Researcher: The target is a MaoC-like domain-containing protein from Pseudomonadota.

Target sequence: MVHDPVFFDDLSVGDTFDSISKTITETEIIEFGWKYDPQPFHISKPDALASNFGGLIASGFMTAAISFRLLCQSNGFQMTSLGSYGLDELRWLKPVKPDDTLRVSMEIKDLRRSKSRPESGIASCYFKTINQKSEIVMTMKSAWILKCRI

Starting minibinder sequence: MTPAEKARNRRRSARARSLQAQQDAGVKLLEKGPGRADKRAINRRIDELIAEFLKVRDKMIEDGDDVYDFLYGA

Modeller: All structures and binding effects here are computed rather than measured, and may be mistaken.

Researcher: What does Gly73Ser do in the binder's C-terminal loop?

Modeller: Gly73 only brushes the target, around His42 and Gly60. The mutation is predicted to be neutral. Serine finds no lasting contact, which may be why, and the starting sequence remains the working design.

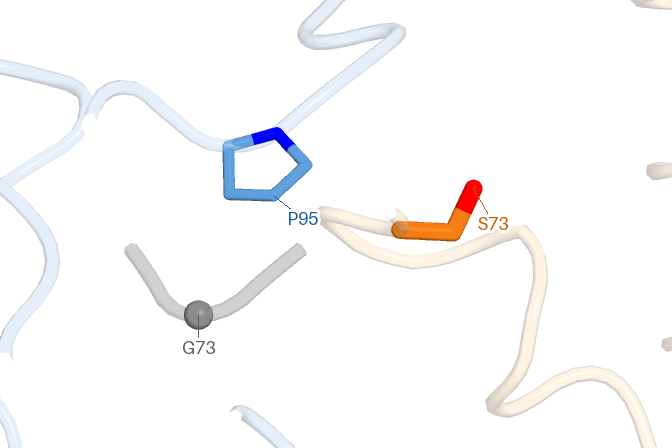
Gly73Ser near target Pro95, with the old binder overlaid on the new pose (old residue gray, new orange, target blue). In every panel, a dashed line is a polar contact in that particular model; the text counts only contacts that most of the models share.

Researcher: And Asp24Glu with Ala74Ile?

Modeller: Asp24, in helix 1, lies against the target's similarly charged Glu135, and the terminal Ala74 touches target Trp92. The pair ranks about the same and is not kept. Glu24 reaches target Ser134 but stays near Glu135, so any repulsion probably persists. Ile74 adds contact with target Phe61 and backbone hydrogen bonds to Gln39 and His42, without evident net benefit.

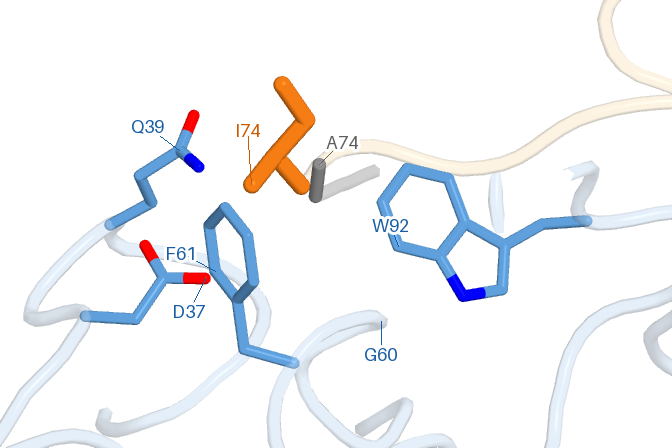
Ala74Ile among target Gln39, Phe61 and Trp92.

Researcher: What about reversing the charge with Asp24Lys?

Modeller: This replaces the acid beside target Glu135 with a long, basic side chain. It is expected to reduce affinity sharply, so Asp24 stays. The variant cannot be placed reliably on the target, leaving the cause unclear, but opposite charges are apparently not enough here.

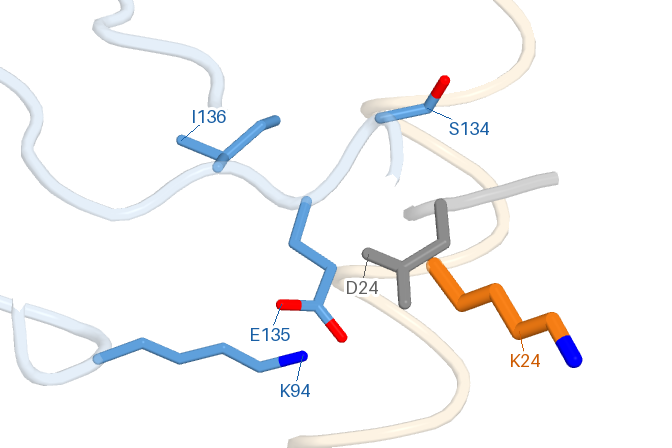
Asp24Lys overlaid on the earlier pose, near target Ser134 and Glu135.

Researcher: How does Val27Tyr fare?

Modeller: Val27, in helix 1, nestles against target Ile130, Ser134 and Ile136. Tyrosine ranks far worse and is dropped. No dependable binding arrangement emerges; the ring is probably too large for a spot that suits a compact hydrophobic group.

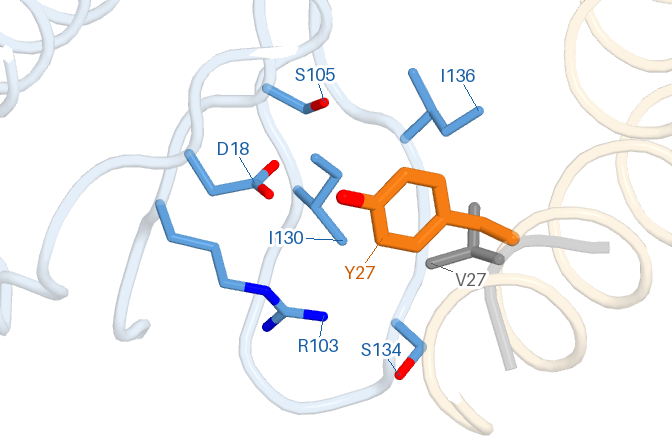
Val27Tyr beside target Ile130, Ser134 and Ile136.

Researcher: And Lys39Asn together with Ala74Ser?

Modeller: Lys39, in helix 2, touches and hydrogen-bonds to target Thr16, while Ala74 rests on target Trp92. Predicted affinity is essentially unchanged, and neither is adopted. Both new residues lack steady contacts, suggesting that the old ones contribute little.

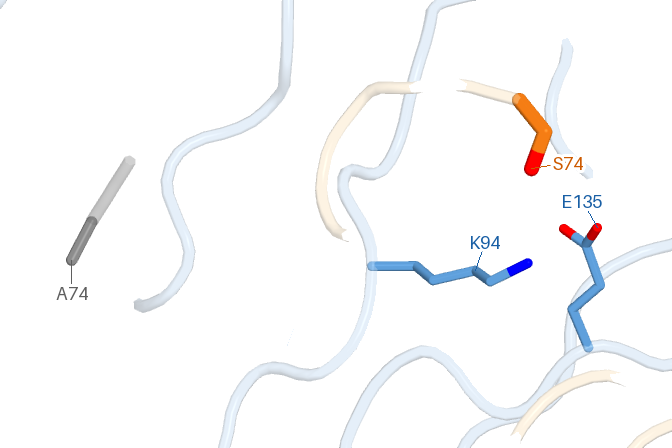
Ala74Ser with target Lys94 and Glu135, the old binder overlaid on the new pose.

Researcher: What happens with Tyr68Ser and Leu71Gly in the loop?

Modeller: Tyr68 leans on target Asn52, and Leu71 grazes target Phe53. This variant is predicted to bind more tightly and becomes the working design. Ser68 touches both those target residues and hydrogen-bonds to the Asn52 backbone, while Gly71 forms a backbone-to-backbone hydrogen bond with target Leu93. Elsewhere, binder Arg36 engages target Val13 and Asp15, though binder Ile50 and Tyr72 lose touch with target Ile136 and Pro95, respectively. Smaller residues may let the loop settle closer, but neither mutation can be credited alone.

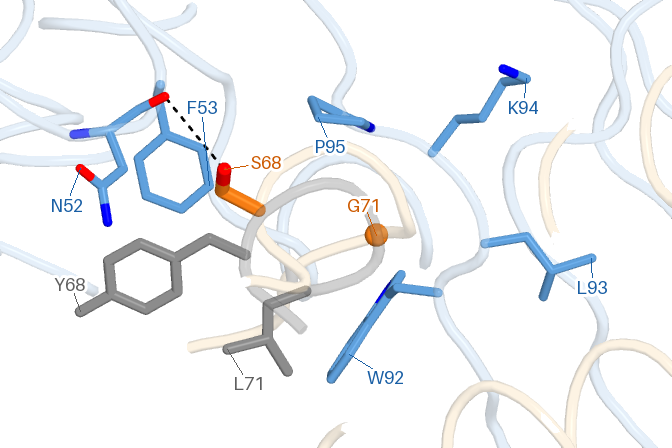
Tyr68Ser and Leu71Gly with target Asn52, Phe53 and Leu93.

Researcher: What does Arg40Lys change?

Modeller: Arg40, in helix 2, hydrogen-bonds to the backbone of target Val13. The ranking hardly moves, so arginine stays. Lysine has no steady partner, and binder Tyr72 slips off target Phe53; the hydrogen bond seems dispensable.

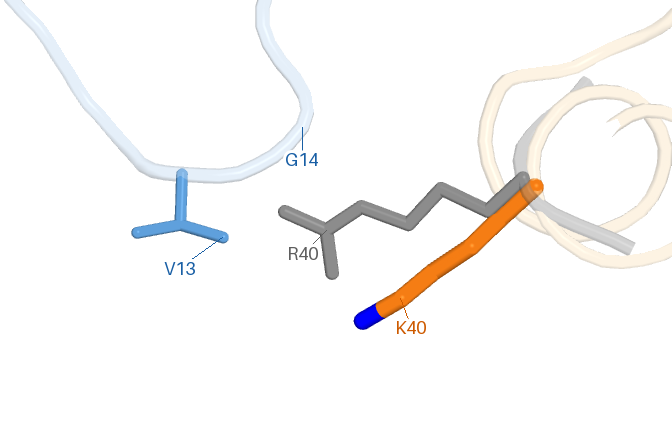
Arg40Lys near target Val13 and Gly14.

Researcher: And Tyr72Pro?

Modeller: The loop's Tyr72 lies against target Phe53. Proline is expected to enhance affinity and is carried forward. It keeps that contact and adds target Pro95. Its ring restricts the backbone, which may hold the loop in a shape that fits these nonpolar residues.

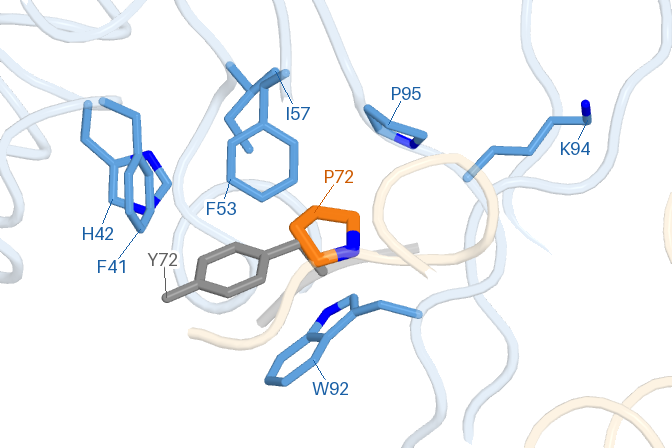
Tyr72Pro among target Phe53, Ile57 and Pro95.

Researcher: What about Ile46Trp in helix 2?

Modeller: Ile46 sits against target Lys128. Tryptophan is predicted to be strongly deleterious and is rejected. The complex becomes too uncertain to read contacts from, perhaps because the bulky indole cannot fit between the helix and the target's strand.

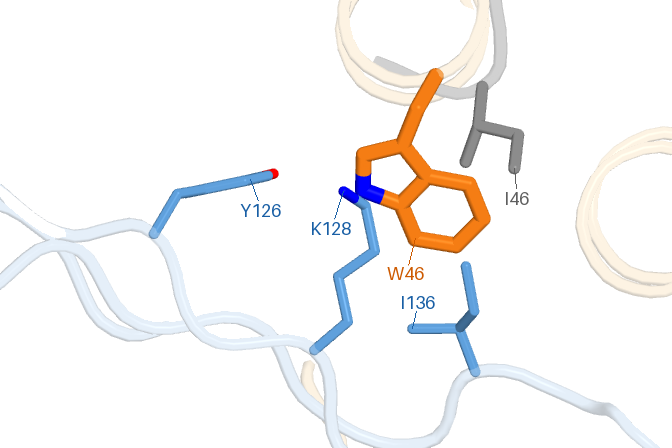
Ile46Trp overlaid on the earlier pose, beside target Tyr126, Lys128 and Ile136.

Researcher: How does Phe70Val compare?

Modeller: Phe70, in the loop, skims target Trp92, Leu93 and Lys94. Valine ranks about level and is not taken up. It only brushes Leu93, so the aromatic ring seems unnecessary. Binder Ile50 gains contacts while binder Gln20 and Arg36 lose hydrogen bonds, changes that may offset each other.

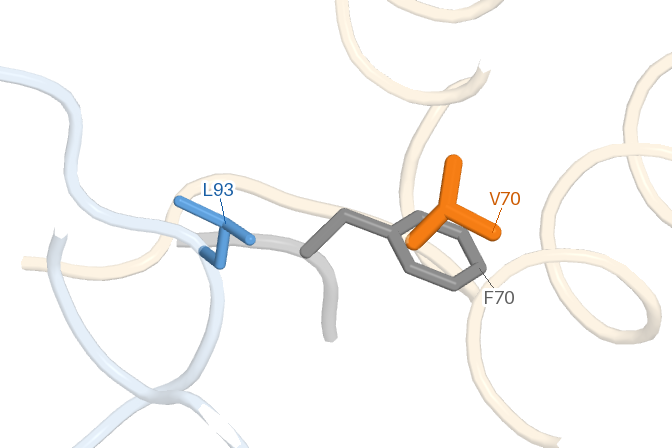
Phe70Val next to target Leu93.

Researcher: And Phe70Ala?

Modeller: This trims the same lightly touching ring to a methyl group. The variant is predicted to bind far more weakly, so Phe70 remains. There is no trustworthy placement, and the faint original contacts do not explain the loss. Since valine is tolerated, some hydrophobic bulk may be needed to support the loop itself.

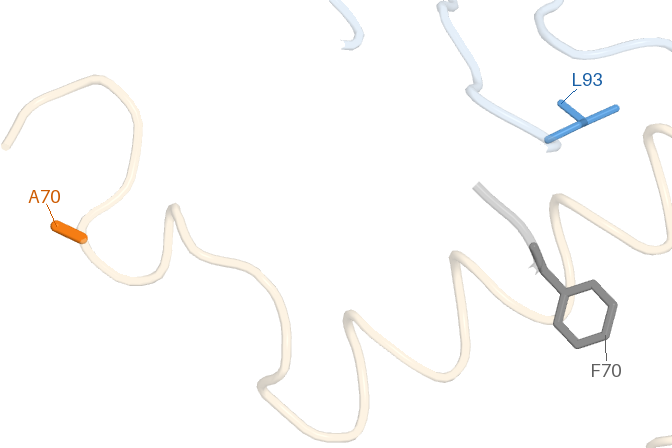
Phe70Ala overlaid on the earlier pose, next to target Leu93.

Researcher: What does Asp24Thr do?

Modeller: Asp24 still faces the negative charge of target Glu135. Threonine is expected to help, and it joins the working design. It touches target Ser134 and hydrogen-bonds to its backbone, while binder Ile50 gains contact with target Lys128 and Thr139. Given the glutamate and lysine results, the likely advantage is a short, uncharged side chain that relieves repulsion and supplies a hydrogen bond.

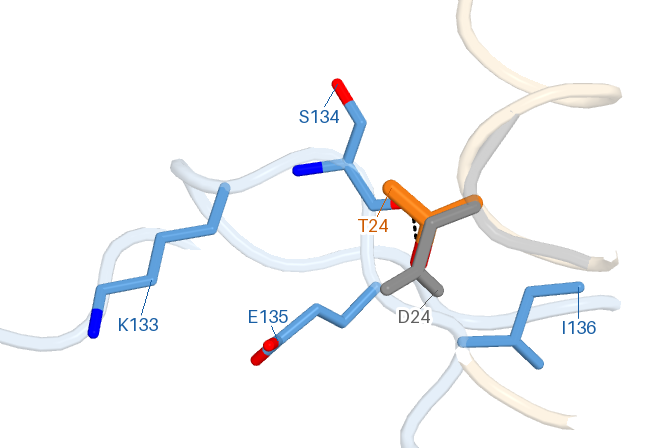
Asp24Thr beside target Ser134 and Glu135.

Researcher: What about Glu31Asn with Phe53Ser in the binder?

Modeller: Glu31, in helix 1, forms a salt bridge with target Arg103 and a hydrogen bond with Ser134. The binder's Phe53, in helix 2, touches target Leu93. The pair ranks worse and is set aside. Asn31 hydrogen-bonds to both partners without the salt bridge, Ser53 has no stable contact, and binder Thr24 loses its hydrogen bond. Lost charge pairing, lost hydrophobic contact or both could be responsible.

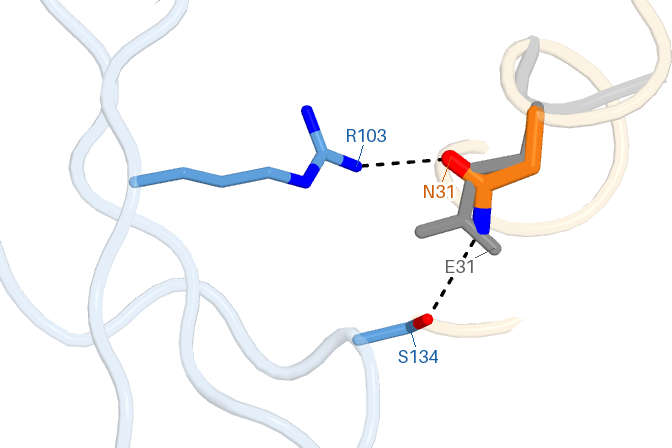
Glu31Asn with target Arg103 and Ser134.

Researcher: And Lys39Arg?

Modeller: Lys39 contacts and hydrogen-bonds to target Thr16. The swap is predicted to be neutral, leaving the working design as it is. Arginine still touches Thr16 but bonds to the backbone of target Gly14 instead, apparently an even trade.

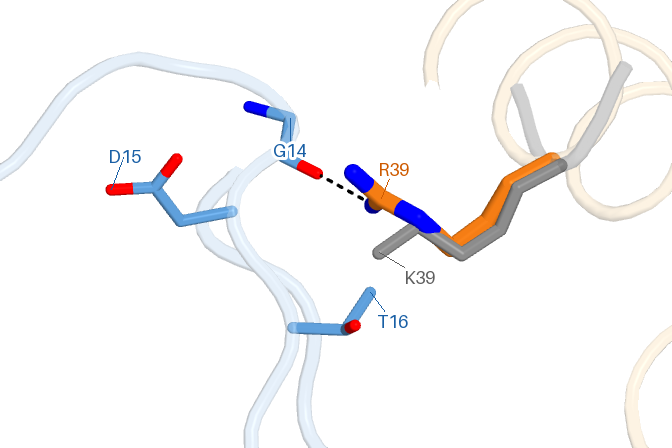
Lys39Arg near target Gly14, Asp15 and Thr16.

Researcher: How does Glu31Tyr fare?

Modeller: It replaces the glutamate linking target Arg103 and Ser134. This is expected to hurt badly and is discarded. No convincing complex is predicted; tyrosine cannot make the salt bridge, and its ring may crowd the site.

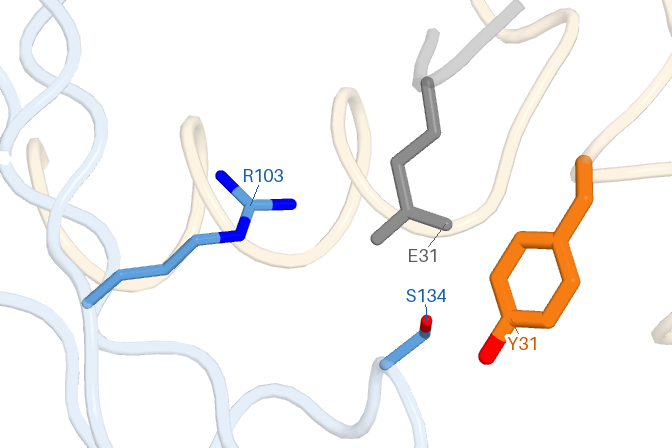
Glu31Tyr overlaid on the earlier pose, with target Arg103 and Ser134.

Researcher: And Glu31Asp?

Modeller: The acid facing target Arg103 and Ser134 becomes one carbon shorter. It ranks far worse, with no reliable bound position, so Glu31 stays. Aspartate may not reach both partners properly. Yet the similarly short asparagine does reach them, in a variant that suffers less, so length is at most part of the explanation.

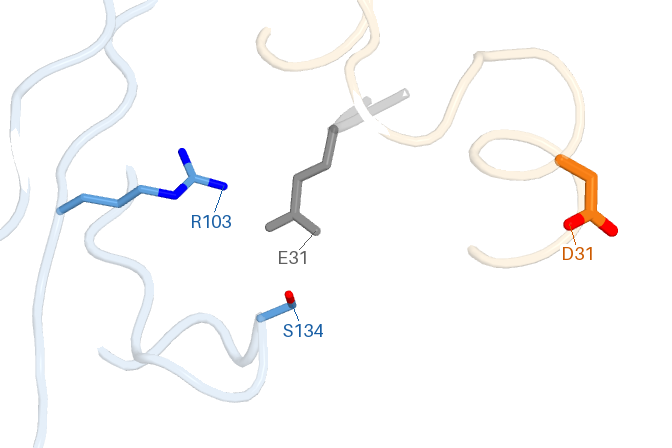
Glu31Asp overlaid on the earlier pose, with target Arg103 and Ser134.

Researcher: What happens with Arg36Ala?

Modeller: Arg36, in helix 2, makes a salt bridge with target Asp15 and a hydrogen bond to the Val13 backbone. Little change in affinity is expected, and arginine is retained. Alanine loses both interactions, which suggests they add little, as is common for polar contacts that compete with water.

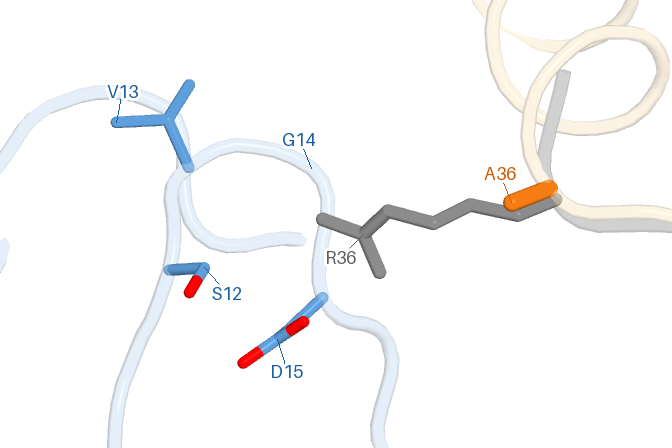
Arg36Ala near target Val13 and Asp15.

Researcher: And Gly71Leu with Gly73Tyr?

Modeller: These loop glycines make backbone-to-backbone hydrogen bonds with target Leu93 and Gly60, respectively. The combination is predicted to be deleterious, and both glycines stay. Both bonds disappear: Leu71 just grazes target Phe53, while Tyr73 lies against target Phe41 and Phe53. Binder Ser68 and Pro72 lose their contact with that Phe53, although Pro72 gains target Trp92 and Leu93. The added bulk probably displaces the loop, but the two effects cannot be separated.

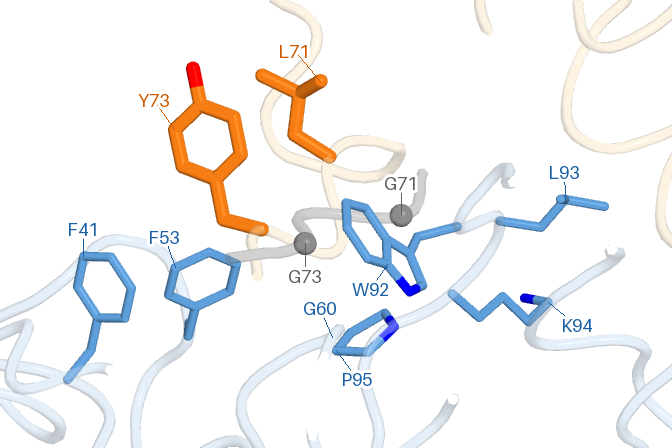
Gly71Leu and Gly73Tyr among target Phe41, Phe53, Gly60 and Leu93.

Researcher: Which design is best overall?

Modeller: The one carrying Asp24Thr, Tyr68Ser, Leu71Gly and Tyr72Pro. It ranks far better than the start, and its interface is predicted with confidence.

Final sequence: MTPAEKARNRRRSARARSLQAQQTAGVKLLEKGPGRADKRAINRRIDELIAEFLKVRDKMIEDGDDVSDFGPGA

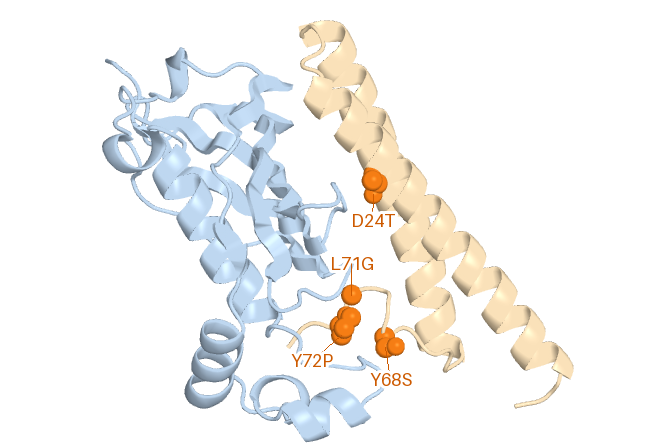
The final complex, with the target pale blue, the binder pale orange and side chains that differ from the start as orange spheres.

Researcher: What does this target want from a binder?

Modeller: On helix 1, the predictions favor a short, uncharged hydrogen-bond donor at 24 for target Ser134, a compact hydrophobic residue at 27 against target Ile130 and Ile136, and glutamate at 31 for target Arg103. On helix 2, they favor isoleucine over tryptophan at 46, against target Lys128. The binder's Phe53 may also matter, though its effect is not isolated. Binder Asp47 forms salt bridges with target Lys109 and Lys128, but no variant tests them. Positions 36, 39 and 40 appear tolerant, as does the terminal 74.

In the loop, the predictions favor serine at 68 together with glycine at 71, proline at 72 and glycine at 73. That combination lies against target Phe53 and Pro95 and lets the backbone bond to target Leu93 and Gly60. Position 70 seems to need more hydrophobic bulk than alanine offers.

They disfavor lysine at 24, large aromatics at 27, 31 or 46, aspartate at 31, and bulky replacements for both loop glycines at once.